Shaping a nanobody against a bacterial UPF0033 protein

The site on this bacterial UPF0033 domain-containing protein poses a mixed chemical problem. Its strands set hydrophobic side chains among charged ones, and a proline-containing loop runs alongside. A binder has to cover the greasy parts while compensating any polar group it takes out of water.

Target sequence: MDRPAAPKTHEIDITGEVCPMTFVRTKLLIERAHSGDLVAVRLKGTEPLKNVPRSARALGHHVLSLERESGEGEFGVHRLVIQKA

Starting nanobody: QVQLVESGGGLVQAGGSLRLSCAASGFISSILRMNWFRRAPGKEREFVAAINVVNGSTFYTDSVQGRFTISRDHAKNTVSLQMNSLRPEDTAVYYCAATTLEGIRFKDYWGQGTRVTVSA

In silico complex, binder last:
Amino acid sequence: MDRPAAPKTHEIDITGEVCPMTFVRTKLLIERAHSGDLVAVRLKGTEPLKNVPRSARALGHHVLSLERESGEGEFGVHRLVIQKA
Amino acid sequence: QVQLVESGGGLVQAGGSLRLSCAASGFISSILRMNWFRRAPGKEREFVAAINVVNGSTFYTDSVQGRFTISRDHAKNTVSLQMNSLRPEDTAVYYCAATTLEGIRFKDYWGQGTRVTVSA
Repeated sequence: MDRPAAPKTHEIDITGEVCPMTFVRTKLLIERAHSGDLVAVRLKGTEPLKNVPRSARALGHHVLSLERESGEGEFGVHRLVIQKA
Repeated sequence: QVQLVESGGGLVQAGGSLRLSCAASGFISSILRMNWFRRAPGKEREFVAAINVVNGSTFYTDSVQGRFTISRDHAKNTVSLQMNSLRPEDTAVYYCAATTLEGIRFKDYWGQGTRVTVSA
């Protein structure tokens, strides 16, 4: 299988989702990506903020950052950046 | 925003080497990946190499694998492309690009390019 010429970027907003669709949608996007691609996930809530990064790491991917959006509370909207392994 | 300035291009004979550099300035804390692209006259721009600035992982197009090495120096503001065993088909303008995450979208910033000519 040929690897794509350039690593790409992907974005997904799961702030409107509830568990388990939060990780399911993120996982499906990552599965279509290639090694080295960057995935930005916009997410919120106590459970997704804990579970989505944990599940990505458990699948072997690299969590590069998890940052809260300006003006958001502790469990408000964040940006998670993952690199597919 | 992010400004990128390439240097190190020139004329070299086939089999020779060159080292390109790209200096980044401005809002460099937003940069997630540094890239090199190239464009030969009359052709589409193509990917050459990339480095993830968070974890250091590197990526290369097949035609340069084993010959080119992308790296960051200690300043982390500069990325280099060591080009060895150059071939006439490597002749192109080489562009540095930075991939950032700004707001909800990834953005790319581009330098002006540096010309590399490889003579037979």

All structures and binding outcomes here are computed predictions, not measurements. Each design is made from, and compared with, the best one so far, called the reference. Residues belong to the nanobody unless they are assigned to the target.

The first design carries R33M+N52Y, and the predicted verdict is a loss. In CDR1, R33 hydrogen-bonds to the backbone of target P7 and lies against target P7 and L38, whereas methionine only touches the proline. In CDR2, Y52 trades a hydrogen bond to target Q83 for one to the backbone of target G36 and broader contact. Either mutation could be responsible.

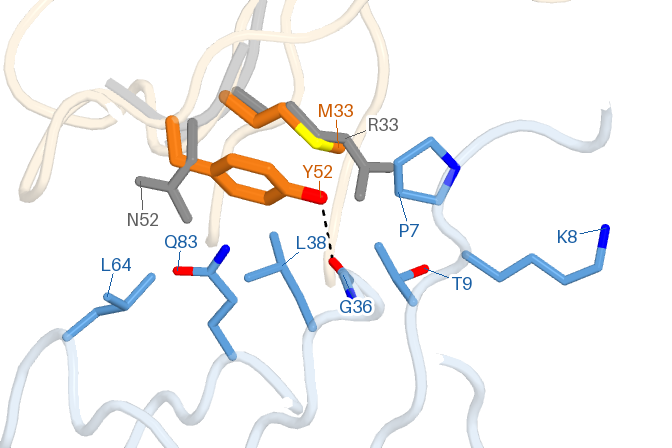
R33M+N52Y near target P7, G36, L38 and Q83, with old side chains gray, new ones orange and target residues blue. In every panel, a dashed line is a polar contact in that particular model; the text counts only contacts that most of the models share.

With F59R, predicted affinity goes up. The CDR2 phenylalanine rests on target P7 and G36. Arginine keeps the proline contact and hydrogen-bonds to the backbone of target P4, A5 and S35, while A50 also meets target P7. These bonds apparently outweigh the like charge of nearby target R3. This design becomes the reference.

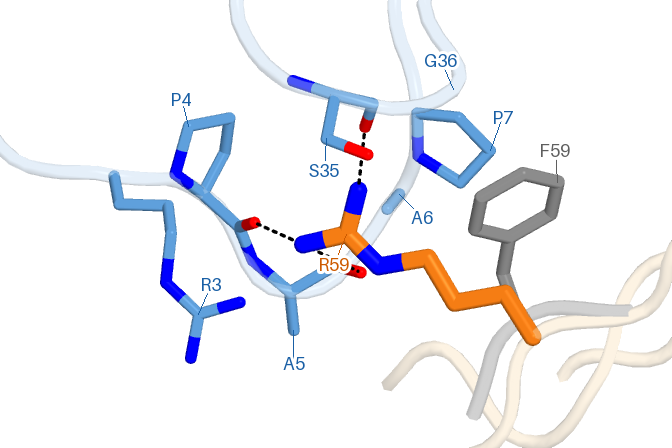
F59R beside target R3, P4, A5, P7 and S35.

Here N55T is examined, and modelled binding is diminished. Threonine preserves this CDR2 position's hydrogen bond to target Q83 and adds contact with target H62, but L101 loses touch with target A40. The branched side chain may shift how the nanobody sits.

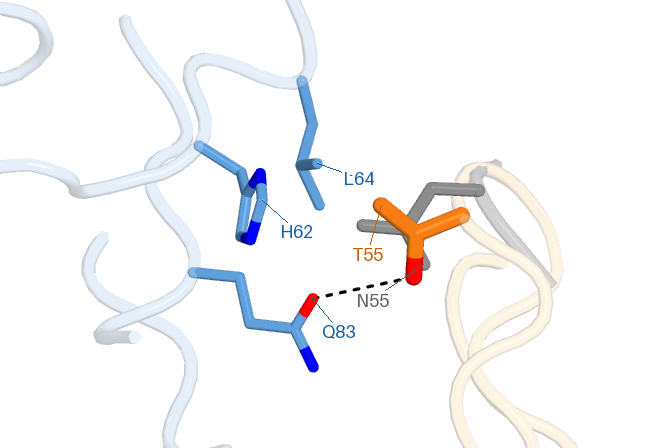
N55T with target H62, L64 and Q83.

When F106H is introduced, the complex is predicted to be far weaker. F106, in CDR3, lies across target T9, E11, L38, V39 and A40, and its backbone hydrogen-bonds to target E11. The variant cannot be placed reliably, so its contacts are unknown, but a smaller, more polar ring probably suits this patch poorly.

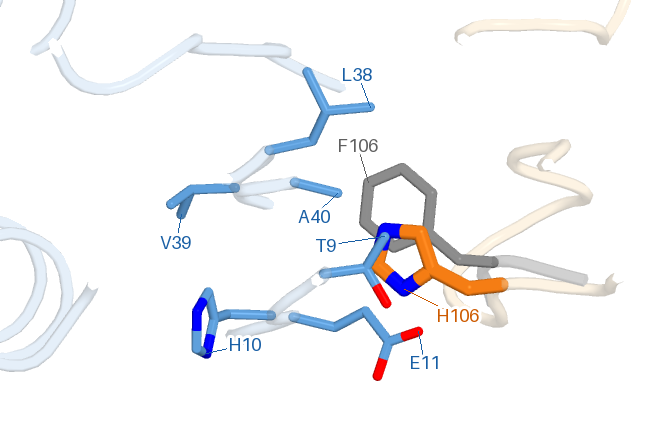
F106H laid onto the earlier design's pose, among target T9, E11, L38, V39 and A40.

In predicted binding, the R33N variant falls far below the reference. No trustworthy arrangement of the complex emerges. Asparagine can donate hydrogen bonds, but it is probably too short to reach the backbone of target P7 as arginine does.

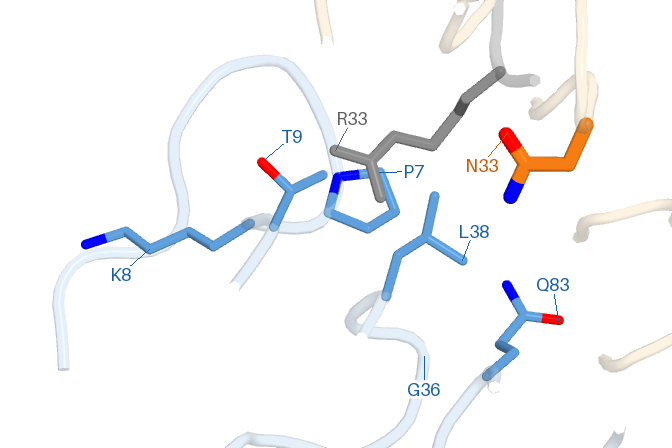
R33N near target P7, G36 and L38.

For I104F, the computed verdict is a gain. Isoleucine at this CDR3 position touches target R42 and R79, and phenylalanine extends the contact to target E69 and V77. The larger side chain plausibly covers more of this surface, including the arginines' hydrocarbon stems. I104F is carried forward.

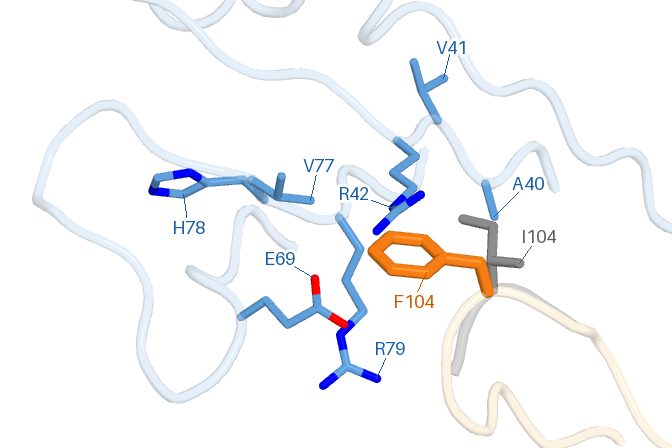
I104F among target R42, E69, V77 and R79.

F104M leaves predicted affinity about level. Methionine stays against target R42 and R79 but exchanges target E69 and V77 for A40 and V41. Elsewhere, L32 loses target V81, and F106 loses target V39 and its backbone bond to target E11. Gains and losses seem to cancel, and the reference keeps F104.

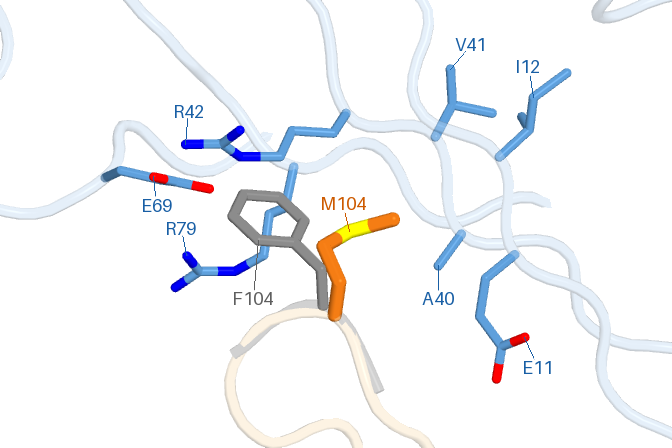
F104M among target A40, V41, R42, E69 and R79.

Next V54D is examined, and expected binding is greatly diminished. V54, in CDR2, leans on target L64, while the variant has no dependable modelled position. Putting a carboxylate against leucine would strip water from a charge without offering it a partner, a likely reason for the drop.

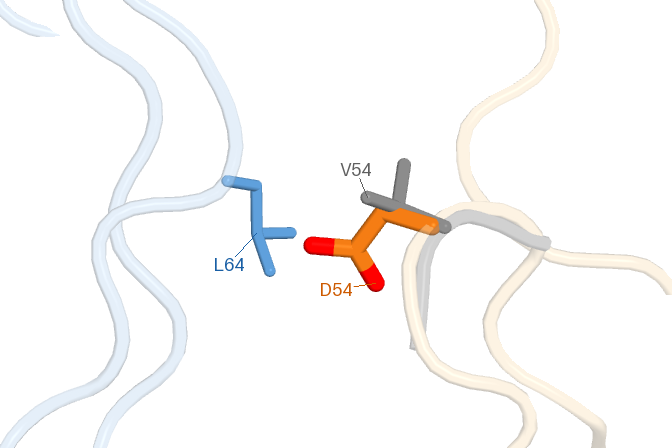
V54D laid onto the earlier design's pose, beside target L64.

When R33I is introduced, the modelled complex is weaker. Isoleucine still touches target P7 and L38, but its side chain cannot hydrogen-bond to the backbone. Other contacts shift too: D62 meets target P4, R59 leaves target R3, and L32 leaves target V81. Hydrophobic contact alone appears insufficient at position 33.

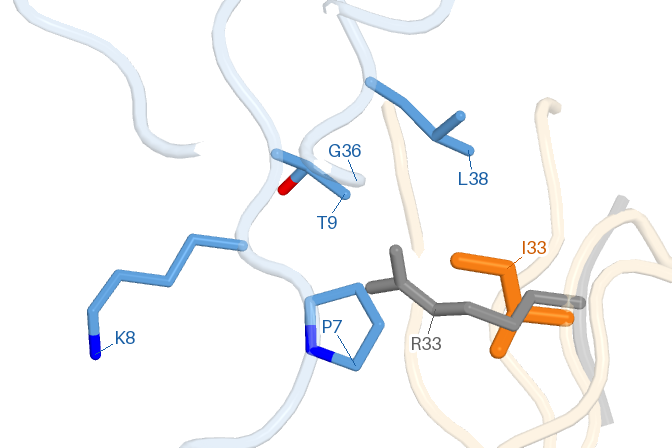
R33I near target P7 and L38.

The N52I+R59F variant underperforms the reference in predicted binding. I52 settles against target L64 and Q83, which asparagine only grazes in this reference. F59, however, touches just target G36 and gives up arginine's backbone bonds. That loss is a plausible cause, despite a new bond from R33 to the backbone of target G36, but the pair leaves the effect of N52I unresolved.

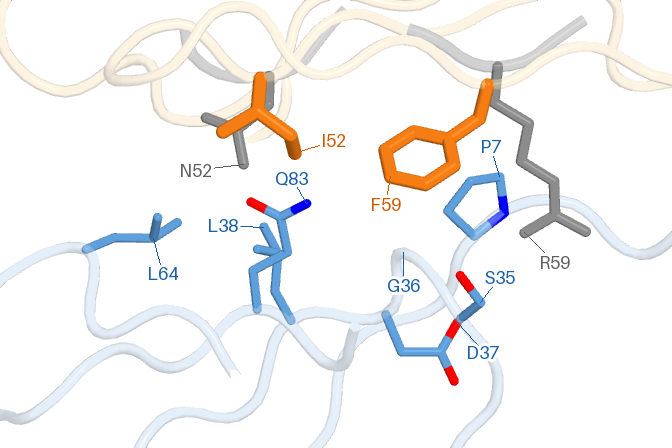
N52I+R59F with target P7, S35, G36, L64 and Q83.

For L32F+F104M, the predicted verdict is a gain. In CDR1, leucine contacts target L38 and V81, whereas phenylalanine spans target L64, S65 and V81. M104 again takes up target A40 and V41, and the G103 backbone loses its bond to target R79. Since F104M alone is about neutral, the ring at position 32 probably supplies the benefit, perhaps helped by methionine. Both mutations enter the reference.

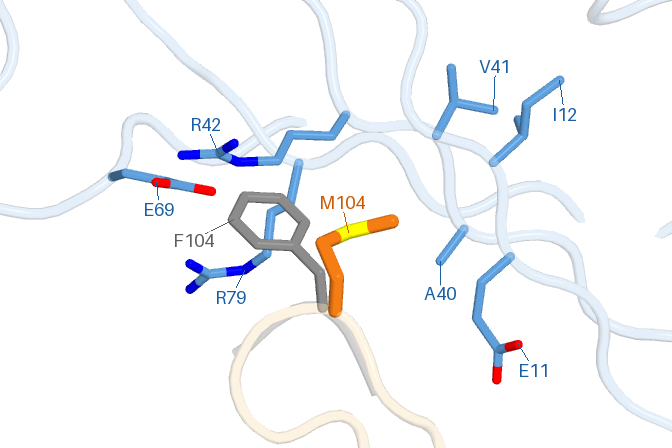
F104M beside target A40, V41, R42 and R79.

With R59F, computed affinity goes down. Phenylalanine sits on target P7 and G36 without bonding to the backbone of target P4, A5 and S35, and N52 loses its bond to target Q83. This single reversal supports the idea that these target loops favor a long hydrogen-bond donor.

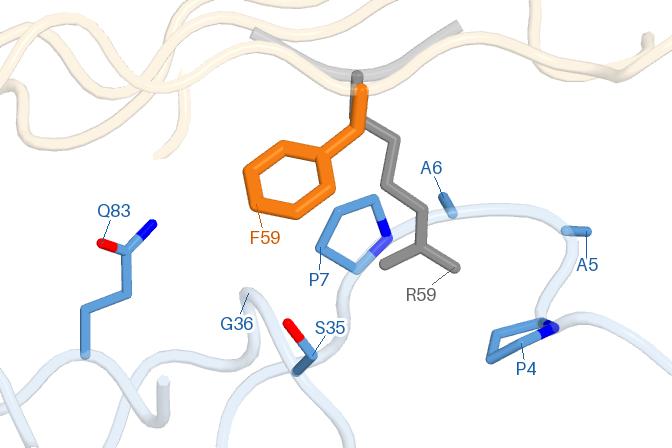
R59F near target P4, A5, P7, S35 and G36.

Here F32W+R59W is examined, and predicted binding is reduced. W32 meets the same target residues as phenylalanine. W59 covers target P7, G36 and Q83 but lacks arginine's backbone bonds, and N55 no longer bonds to target Q83. The lost polar contacts may explain the result, although neither tryptophan is tested alone.

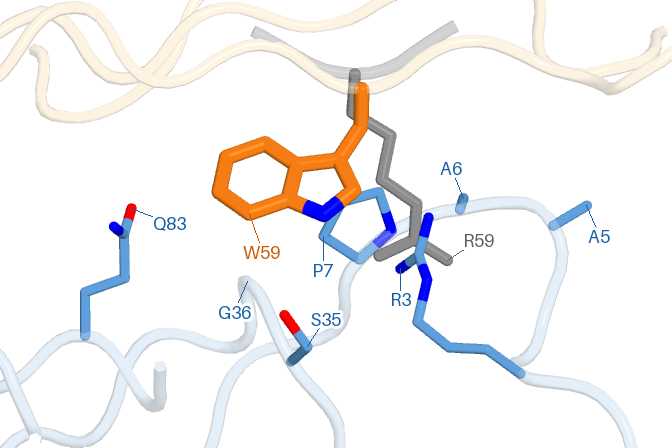
R59W near target P7, G36 and Q83.

When V54Y+R59Y is introduced, the complex is expected to be weaker. Y54 touches target L64 just as valine does, while F32 loses target S65. Y59 rests on target P7 and G36 and hydrogen-bonds to target Q83. That bond may be a poor substitute for arginine's, but extra bulk at position 54 could also contribute.

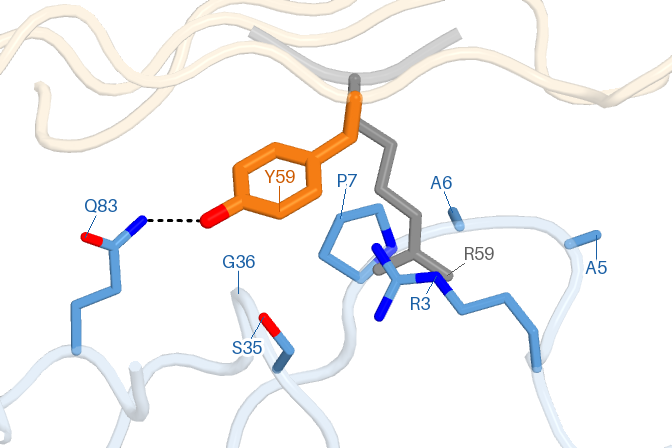
R59Y beside target P7, G36 and Q83.

The F32L+M104L variant trails the reference by a wide margin in modelled binding. L32 reaches only target L38, abandoning target L64, S65 and V81. L104 keeps target A40 and R42 but swaps target V41 and R79 for the acidic E11 and D13, unpromising neighbors for a hydrocarbon. Both changes may contribute.

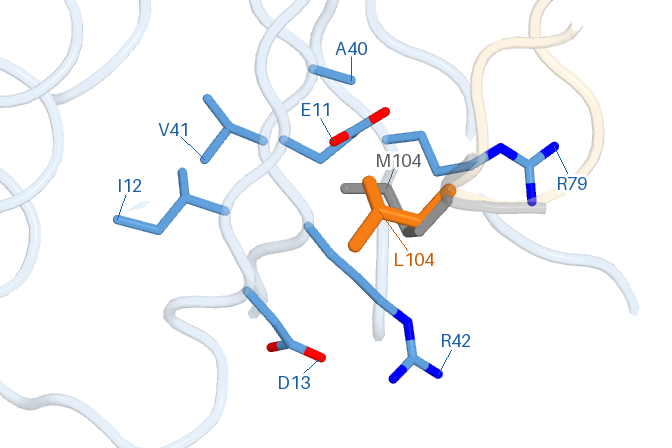
M104L among target E11, D13, A40, V41, R42 and R79.

For L101V, the computed verdict is a loss. This CDR3 leucine contacts target A40, whereas valine touches target R79. Although G103 regains its backbone bond to that arginine, leucine's longer reach toward the small alanine seems to be worth more.

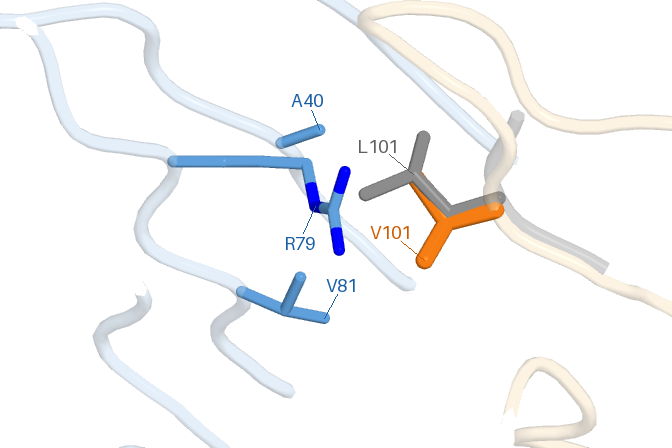
L101V with target A40, R79 and V81.

F32V sends predicted affinity down. Like leucine, valine meets target L38 and fails to span the patch that phenylalanine covers. R33 also loses target L38, F106 loses target V39, and N52 loses its bond to target Q83, suggesting that the ring helps seat the wider interface.

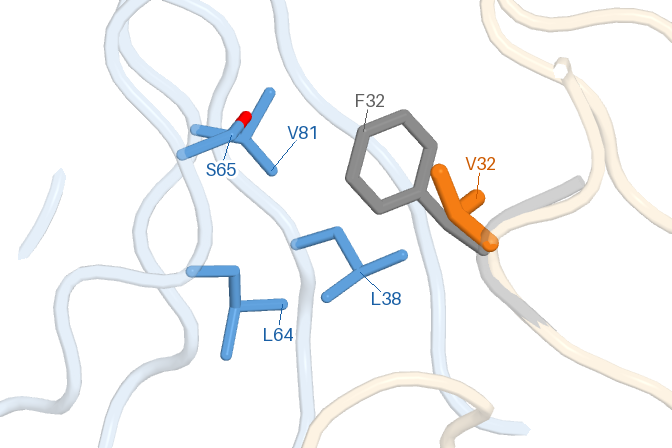
F32V among target L38, L64, S65 and V81.

Here R105N is examined, and modelled binding is essentially unaffected. Both side chains only brush target E11, so this CDR3 position probably contributes little, despite the opposite charges of arginine and glutamate. The reference keeps R105.

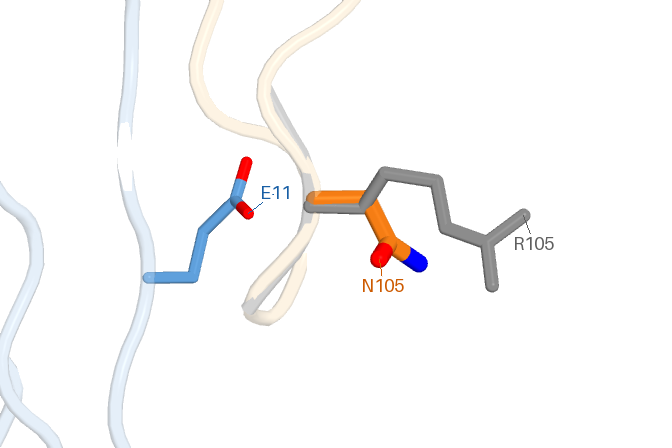
R105N beside target E11.

The best design of the series differs from the start by L32F+F59R+I104M. Its predicted binding is far better, and its interface is modelled with confidence.

Final nanobody: QVQLVESGGGLVQAGGSLRLSCAASGFISSIFRMNWFRRAPGKEREFVAAINVVNGSTRYTDSVQGRFTISRDHAKNTVSLQMNSLRPEDTAVYYCAATTLEGMRFKDYWGQGTRVTVSA

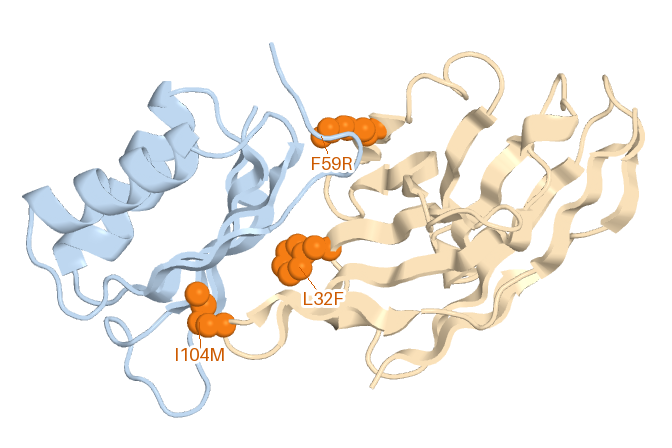
The whole final complex, with the target pale blue, the nanobody pale orange and side chains that differ from the start as orange spheres.

Along the target's loops, the predictions favor long hydrogen-bond donors: R33 for the backbone of target P7, and R59 for that of target P4, A5 and S35. Framework F47, never varied here, lies against target A5, A6 and P7. Nearby, the small polar N52, N55 and S57 bond to target Q83.

On the strands, the predictions favor hydrophobic side chains with enough reach. F106 covers the patch around target L38 and V39, F32 spans target L64, S65 and V81, V54 meets target L64, and L101 meets target A40. Methionine or phenylalanine suits position 104, against target R42 and R79, while position 105 tolerates asparagine. The changes to avoid are replacing R33 or R59, shrinking F32 or L101, putting threonine at 55 and, especially, introducing asparagine at 33, an acid at 54 or a polar ring at 106.